# Antibody side chains against an addiction module antitoxin

Target, addiction module antitoxin: MTSIYWTPEATQDRDDIYNWIDADNPSAAADLDELIEQKAAALAPHPALGRPGRVAGTRELVVHRNYVLVYDVAGDAVRILRVLHARRQWPAITATRDPPERSDD

Starting antibody Fv, with heavy (HC) and light (LC) chains each numbered sequentially: VH: QVQLKESGPGLVAPSQSLSITCTVSGLSISTYFFNWVRQPPGKGLEWLGMILPGGSTNYNSTLKSRLSISKDNSKSQIFLKMNSLQTIDDARYYCVRDGTSATDFAYWGQGTLVTVSA VL: QAVVTQESALTTSPGETVTLTCRSSTGAITEDNRVNWVQEKPDHLFTGLIGAKNNRIPGVPARFSGSLIGDKAALTITGAQTEDEAIYFCALYDKGQSVFGGGTKLTVL

Backbone model:
Amino acid sequence: MTSIYWTPEATQDRDDIYNWIDADNPSAAADLDELIEQKAAALAPHPALGRPGRVAGTRELVVHRNYVLVYDVAGDAVRILRVLHARRQWPAITATRDPPERSDD
Amino acid sequence: QVQLKESGPGLVAPSQSLSITCTVSGLSISTYFFNWVRQPPGKGLEWLGMILPGGSTNYNSTLKSRLSISKDNSKSQIFLKMNSLQTIDDARYYCVRDGTSATDFAYWGQGTLVTVSA
Amino acid sequence: QAVVTQESALTTSPGETVTLTCRSSTGAITEDNRVNWVQEKPDHLFTGLIGAKNNRIPGVPARFSGSLIGDKAALTITGAQTEDEAIYFCALYDKGQSVFGGGTKLTVL
């Protein structure tokens, strides 16, 4: 039985998204949070539902046109690593460069 | 099966601090929103604050300077601390978990009675 | 901060349909608001009934429904039962704050 584990970073991402949207649109903040939880729960029966992620060993599941879950599969667990806005730089890039276009390594 | 149980001191001297623990059994608390709500004797409900899954908090703006909410996921516990109690703070204090929506008041503990007296 | 107003008391009879209302001092309650309904029974037994978007909390009898009527939120009990005699609170959420109404005591005779 596959379990869902939320890392501290992922739960903080979830809080940040909620609080950012809630300041101007409480209904939208709640709706998105419900969708995030729903999509993460869908990974328990279907760990391969997302696409291979931008970081080796991770996968990404689109939650909303502007938001993705970053996760991996570790034994009997799906670990939710981050919840990111689609345009957000991740992993972080040094301050000596413009924000990345789509760069591959 | 899932239960919320508040545990507090019962009696608090004026000007002292209140600490209440909500212990949750039957599930992990890490991804839920929790609220603290109180009911003074014979009166209605007053929302105190909430804690989000990642530990962020929002407090009743009129009480914010006296409140602190935190949690320990590994112990399945949510904590309320309130400073500078006076008799106006006499109430039954409740821990409340969300439902489908982040701000739902879906599942309530039994509450713990707190009386402020010398 | 908003003041949330409810009827102080209502009386109904078994089998009747009764509607409780919830009004905000800051304006009309709309689809963009989040409103909850909570029941208090003796002794201090609180149960969530209706959550955001008028979703019924799991396990709550189908006779309880939430809606918007004009500029107010409403809780309707279709076919009230004697065990529905209780105090009903609404709560309004806005920008990180929740505010409870004063509660409506429903008597079922």

All structures and binding effects here are computational predictions, not experimental measurements.

## Design 1

Assume HC Leu52Phe + HC Gly54Tyr + LC Arg34Lys + LC Tyr93Trp are introduced. Does binding drop?

Prediction: Yes, sharply, and no reliable complex emerges. In the starting antibody, HC Leu52 and Gly54 meet target Asp15, while LC Arg34 and Tyr93 bond to target Tyr18 and Asp22. Larger rings may crowd this surface, but no single swap can be blamed. The start remains the running best.

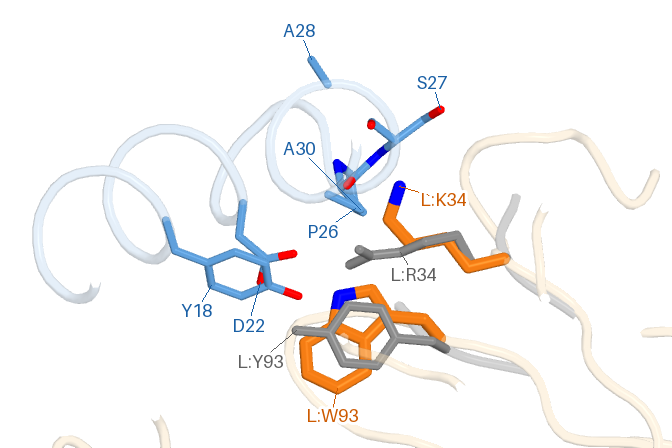
LC Arg34Lys + LC Tyr93Trp overlaid on the earlier pose near target Tyr18, Asp22 and Pro26, with old side chains gray, new ones orange and target residues blue. In every panel, a dashed line is a polar contact in that particular model; the text follows the consensus of the predictions, so the two can differ.

## Design 2

Does HC Leu52Val weaken or strengthen the antibody's grip?

Prediction: It weakens it greatly, leaving the binding position uncertain. Leucine, in the CDR-H2 loop, rests against target Asp15 and Tyr18. Valine is also hydrophobic, but probably too short to fill that space.

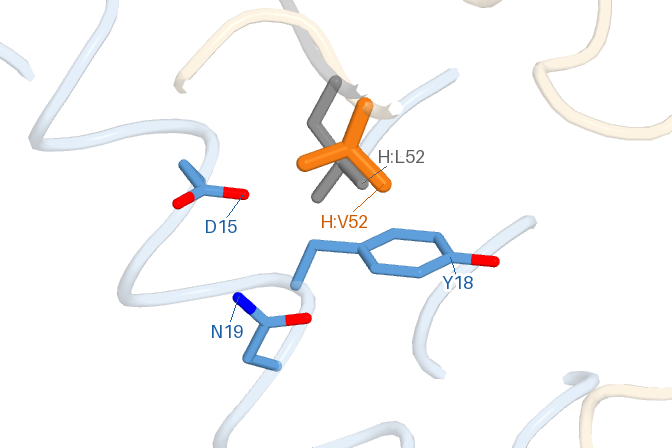
HC Leu52Val beside target Asp15, Tyr18 and Asn19.

## Design 3

True or false: HC Ser101Leu costs the antibody some binding.

Prediction: True, so the serine stays. This CDR-H3 residue hydrogen-bonds to target Glu34, which leucine only grazes. The acid likely prefers a hydroxyl to a hydrocarbon neighbor.

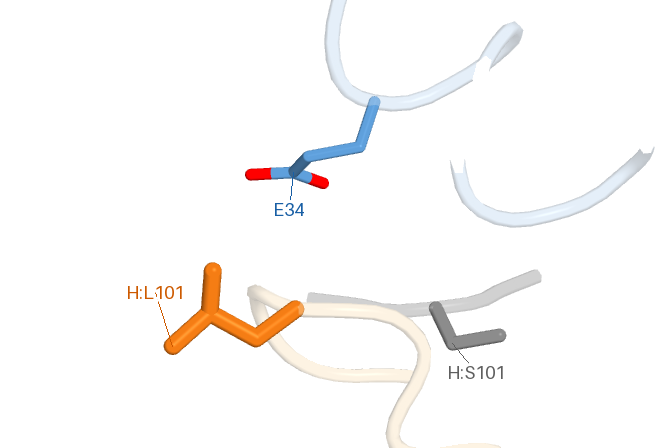
HC Ser101Leu near target Glu34, with the old binder overlaid on the new pose.

## Design 4

Weaker or stronger: the antibody with HC Leu52Ala?

Prediction: Much weaker, with no dependable docking. A methyl group presumably cannot replace leucine's packing against target Asp15 and Tyr18. As with valine, being nonpolar is not enough.

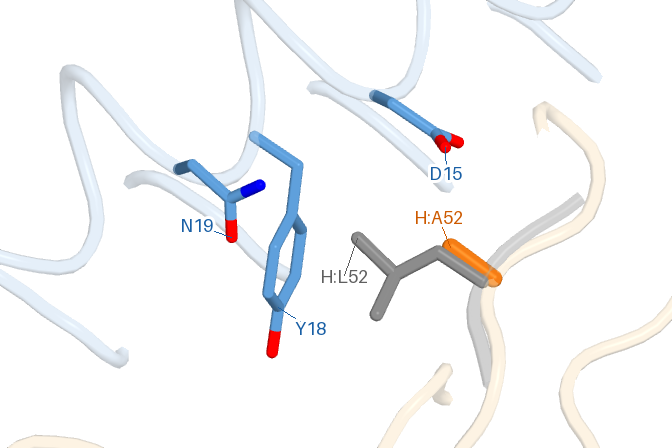
HC Leu52Ala overlaid on the earlier pose near target Asp15 and Tyr18.

## Design 5

Suppose HC Ala102Pro is introduced. Does binding fall?

Prediction: No, it rises, and this becomes the running best. Alanine in CDR-H3 lies against target Tyr18. Proline keeps that contact and also reaches Ala30 and Asp33. Its ring probably fills more space against the target's helices and may stiffen the loop.

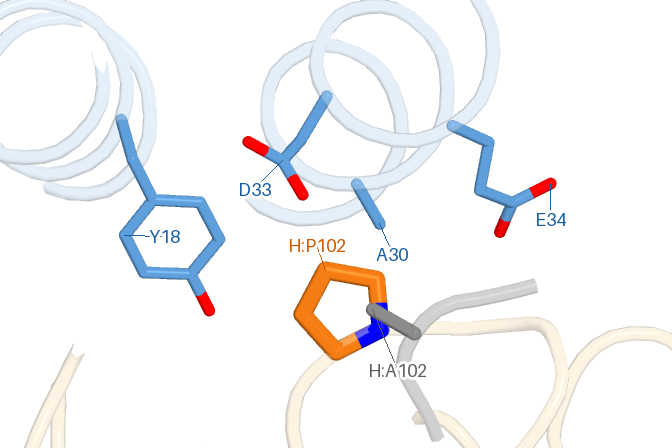
HC Ala102Pro among target Tyr18, Ala30, Asp33 and Glu34.

## Design 6

Does HC Tyr59Ser loosen or tighten the hold on the target?

Prediction: Neither, so the running best keeps tyrosine. Neither side chain makes lasting contact with the target from this CDR-H2 position, which likely explains why losing the ring matters so little.

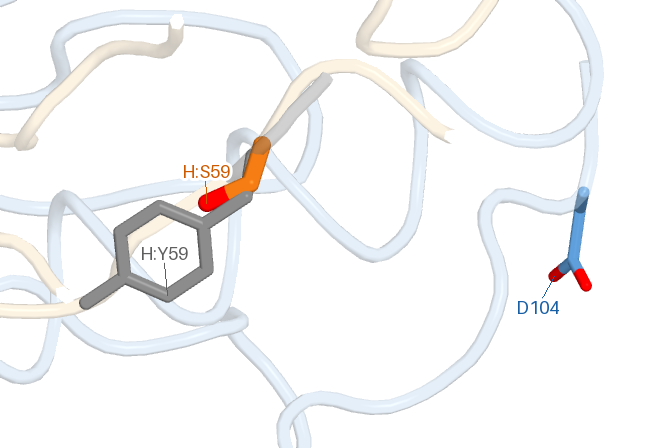
HC Tyr59Ser shown with target Asp104.

## Design 7

True or false: HC Leu52Asp sacrifices binding.

Prediction: True, severely, and no credible complex is found. Aspartate would put a negative charge where leucine meets target Asp15 and Tyr18. Repulsion may contribute, but uncharged valine and alanine also fare badly, so lost hydrophobic bulk is the likelier common cause.

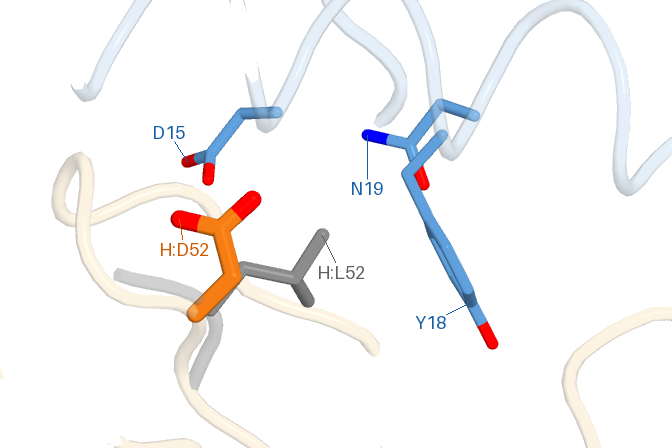
HC Leu52Asp overlaid on the earlier pose near target Asp15 and Tyr18.

## Design 8

Weaker or stronger: HC Phe33Leu + HC Gly54Ala + HC Gly55Asp + LC Asp32Ser?

Prediction: Far weaker, and the set is dropped. HC Phe33 in CDR-H1 presses on target Tyr18 and Asp33, contacts that leucine loses. HC Ala54 adds packing on target Thr11, Gln12 and Asp15. Both glycine replacements keep their backbone bonds to Asp15, though HC Asp55 brings a like charge near it. LC Ser32 still bonds to target Ser27 but gives up packing there and on Pro26. The lost ring and added acid are suspects, neither tested alone.

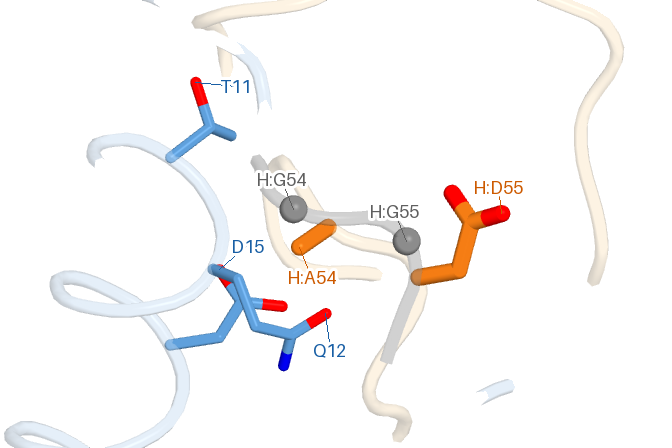
HC Gly54Ala + HC Gly55Asp beside target Thr11, Gln12 and Asp15.

## Design 9

Assume HC Asn58Lys is introduced. Does binding drop?

Prediction: No, it improves, and lysine joins HC Pro102 in the running best. Asparagine in CDR-H2 only brushes target Asn19. Lysine hydrogen-bonds to it and forms a salt bridge with Asp22, so its reach and positive charge appear to suit this acidic helix. HC Met50 also gains packing on target Tyr18 and HC Ser56 a bond to Asn19, while LC Tyr93 stops packing on Asp22.

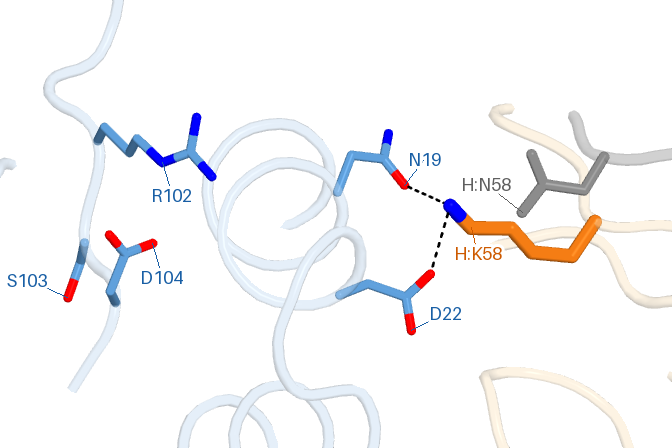
HC Asn58Lys near target Asn19 and Asp22.

## Design 10

Does HC Ser56Lys weaken or strengthen the grip?

Prediction: It weakens it, so serine stays. The CDR-H2 serine's hydroxyl bonds to target Asp15 and Asn19. Lysine keeps the backbone bond to Asp15 and gains a salt bridge with Asp16, but loses the hydroxyl's bonds. A flexible charge pair seems a poor trade for them.

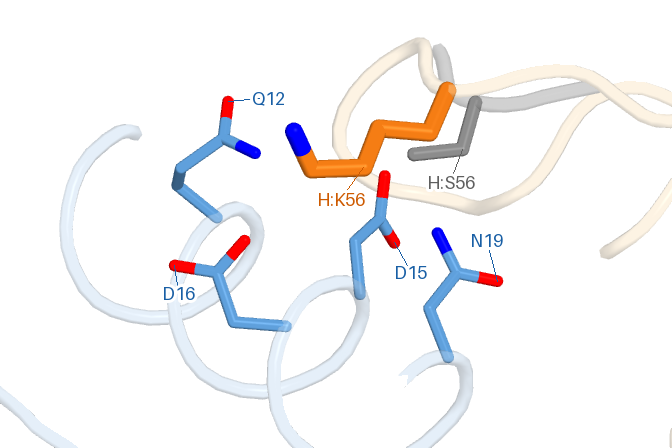
HC Ser56Lys near target Asp15, Asp16 and Asn19.

## Design 11

True or false: HC Pro53Met + HC Thr100Ser + LC Glu31Leu + LC Asp32Arg costs some binding.

Prediction: True, and none is kept. HC Met53 settles against target Thr11 and Arg14, which proline only skims, and HC Ser100 grazes Glu34 as threonine does. In CDR-L1, Leu31 loses a faint contact with target Ser27, while Arg32 holds Ser27 only by a backbone bond. HC Pro102 also slips off target Tyr18. These losses may outweigh the new packing, but their effects cannot be separated.

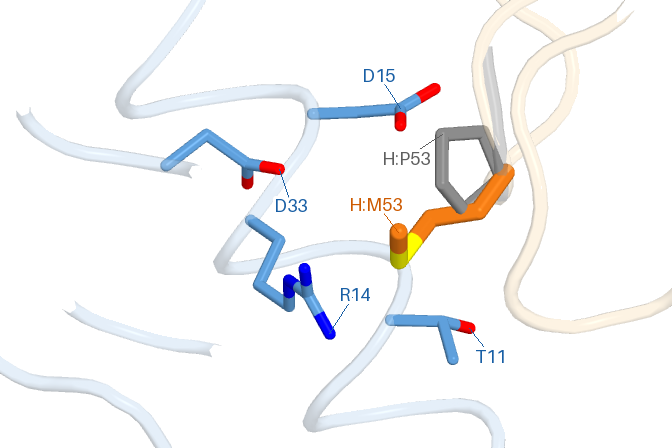
HC Pro53Met near target Thr11, Arg14 and Asp15.

## Design 12

Weaker or stronger: the antibody with LC Gly96Ser?

Prediction: Neither, and the running best is unchanged. The CDR-L3 glycine lightly touches target Asp22 and Pro26, whereas serine hydrogen-bonds to Asp22. HC Thr31 also gains a backbone bond to target Arg14, but LC Asp32 lets go of Ser27, so gains and losses may cancel.

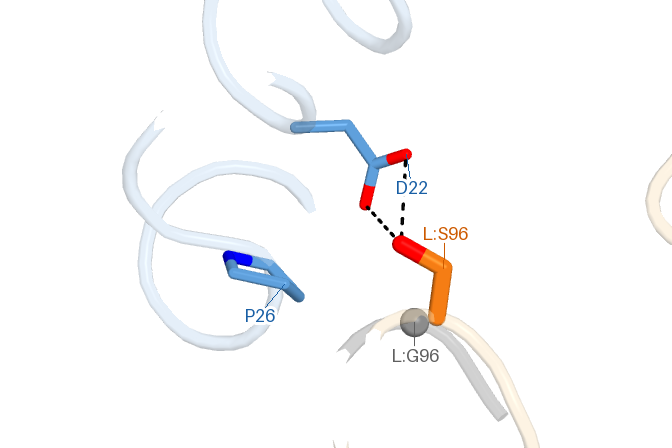
LC Gly96Ser beside target Asp22 and Pro26.

## Design 13

Suppose HC Ser30Thr + LC Arg34Leu + LC Gly96Ser + LC Ser98Trp are introduced. Does binding fall?

Prediction: No, it rises, and all four enter the running best. LC Arg34 in CDR-L1 by now forms salt bridges with target Asp31 and Glu34. Leucine gives these up and nestles against Pro26 and Ser27, a plausible fit for a nonpolar side chain. LC Ser96 bonds to target Asp22, and LC Tyr93 regains packing there. HC position 30 only brushes target Thr11 either way, and LC position 98 makes no lasting contact. Since LC Gly96Ser alone is neutral, the gain presumably involves the other swaps, but none is isolated.

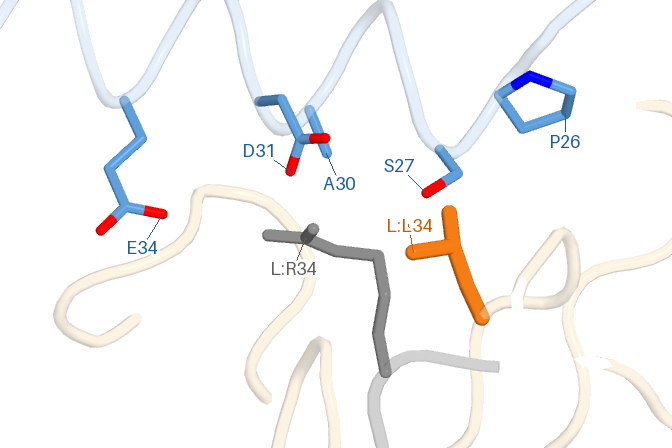
LC Arg34Leu near target Pro26, Ser27, Asp31 and Glu34.

## Design 14

Does HC Pro53Thr loosen or tighten the hold?

Prediction: Neither, so proline stays. It skims target Thr11, Arg14 and Asp15 from CDR-H2, while threonine packs against the first two and makes a backbone bond to Asp15. The contacts do not explain why this brings no gain.

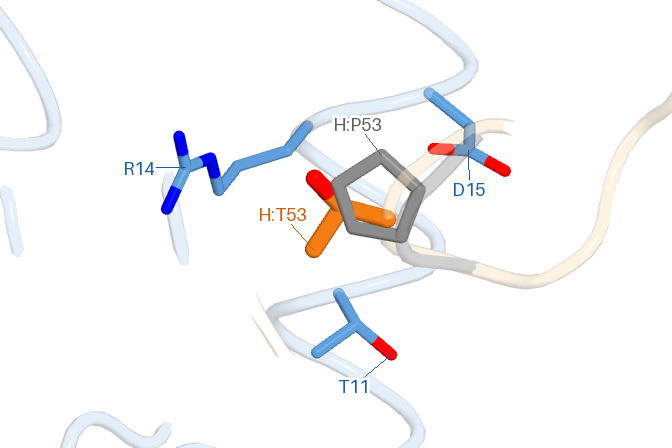
HC Pro53Thr beside target Thr11, Arg14 and Asp15.

## Design 15

True or false: HC Phe33Leu + HC Ser56Asn + HC Lys58Trp + LC Tyr93Phe forfeits binding.

Prediction: True, heavily, and the complex can no longer be placed reliably. The swaps remove the ring against target Tyr18, the hydroxyl serving Asp15 and Asn19, and both a charge and a hydroxyl serving Asp22. Any of these losses could contribute, and none of the swaps is kept.

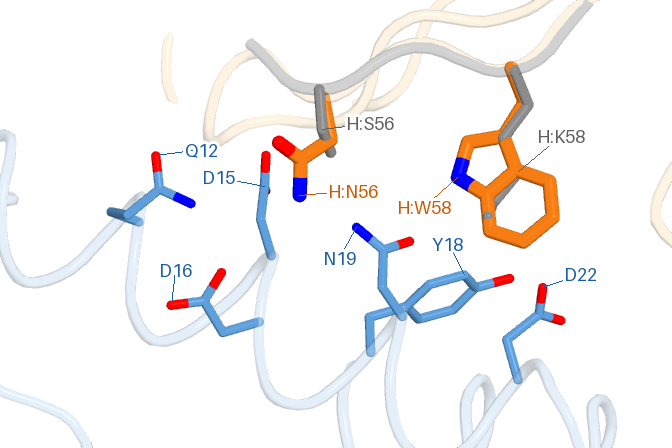
HC Lys58Trp + HC Ser56Asn overlaid on the earlier pose near target Asp15, Asn19 and Asp22.

## Design 16

Weaker or stronger: HC Pro53Lys + HC Lys58Met + LC Leu34Lys + LC Ser96Asp?

Prediction: Much weaker, with the antibody docked differently. HC Lys53 pairs with target Asp15, and LC Lys34 leaves Pro26 and Ser27 for Trp20 and Asp24. HC Met58 and LC Asp96 sit at target His85 and Arg87, whereas their predecessors bond to Asp22. Replacing those partners with a nonpolar residue and an acid may destabilize the original arrangement, despite the new salt bridges.

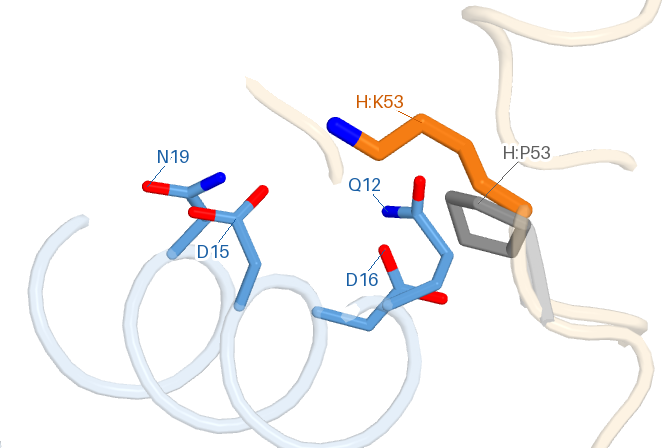
HC Pro53Lys near target Gln12, Asp15 and Asp16, with the old binder overlaid on the new pose.

## What the target wants

The overall best is design 13, confidently modelled and predicted to bind far better than the start. It carries HC Ser30Thr + HC Asn58Lys + HC Ala102Pro + LC Arg34Leu + LC Gly96Ser + LC Ser98Trp.

Final sequence: VH: QVQLKESGPGLVAPSQSLSITCTVSGLSITTYFFNWVRQPPGKGLEWLGMILPGGSTKYNSTLKSRLSISKDNSKSQIFLKMNSLQTIDDARYYCVRDGTSPTDFAYWGQGTLVTVSA VL: QAVVTQESALTTSPGETVTLTCRSSTGAITEDNLVNWVQEKPDHLFTGLIGAKNNRIPGVPARFSGSLIGDKAALTITGAQTEDEAIYFCALYDKSQWVFGGGTKLTVL

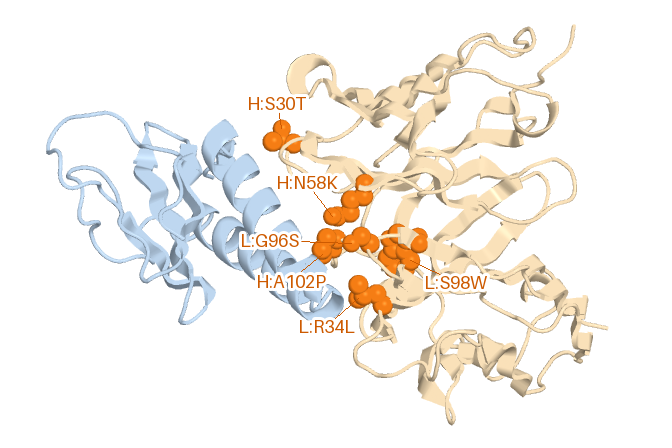
The final complex, with the target pale blue, the antibody pale orange and side chains that differ from the start as orange spheres.

The predictions favor close packing on the target's helices. HC position 52 wants leucine against target Asp15 and Tyr18, and HC position 102 favors proline against Ala30 and Asp33. HC Phe33 on target Tyr18 looks worth keeping, and LC Leu34 fits at Pro26, though both are varied only alongside other swaps.

The target's acids favor well-placed hydrogen-bond donors. Asp15 is held by the backbone of HC Gly54, Gly55 and Ser56 and by that serine's hydroxyl. Asp22 takes the positive charge of HC Lys58 and the hydroxyls of LC Tyr93 and Ser96, while Asp31 pairs with LC Lys53.

The predictions argue against shortening or charging HC Leu52, putting leucine at HC position 101 beside target Glu34, and stripping Asp22 of its partners. They also discourage adding positive charge simply because the target is acidic: lysine helps at HC position 58, where it adds bonds, but hurts at HC position 56, where it displaces a well-bonded serine.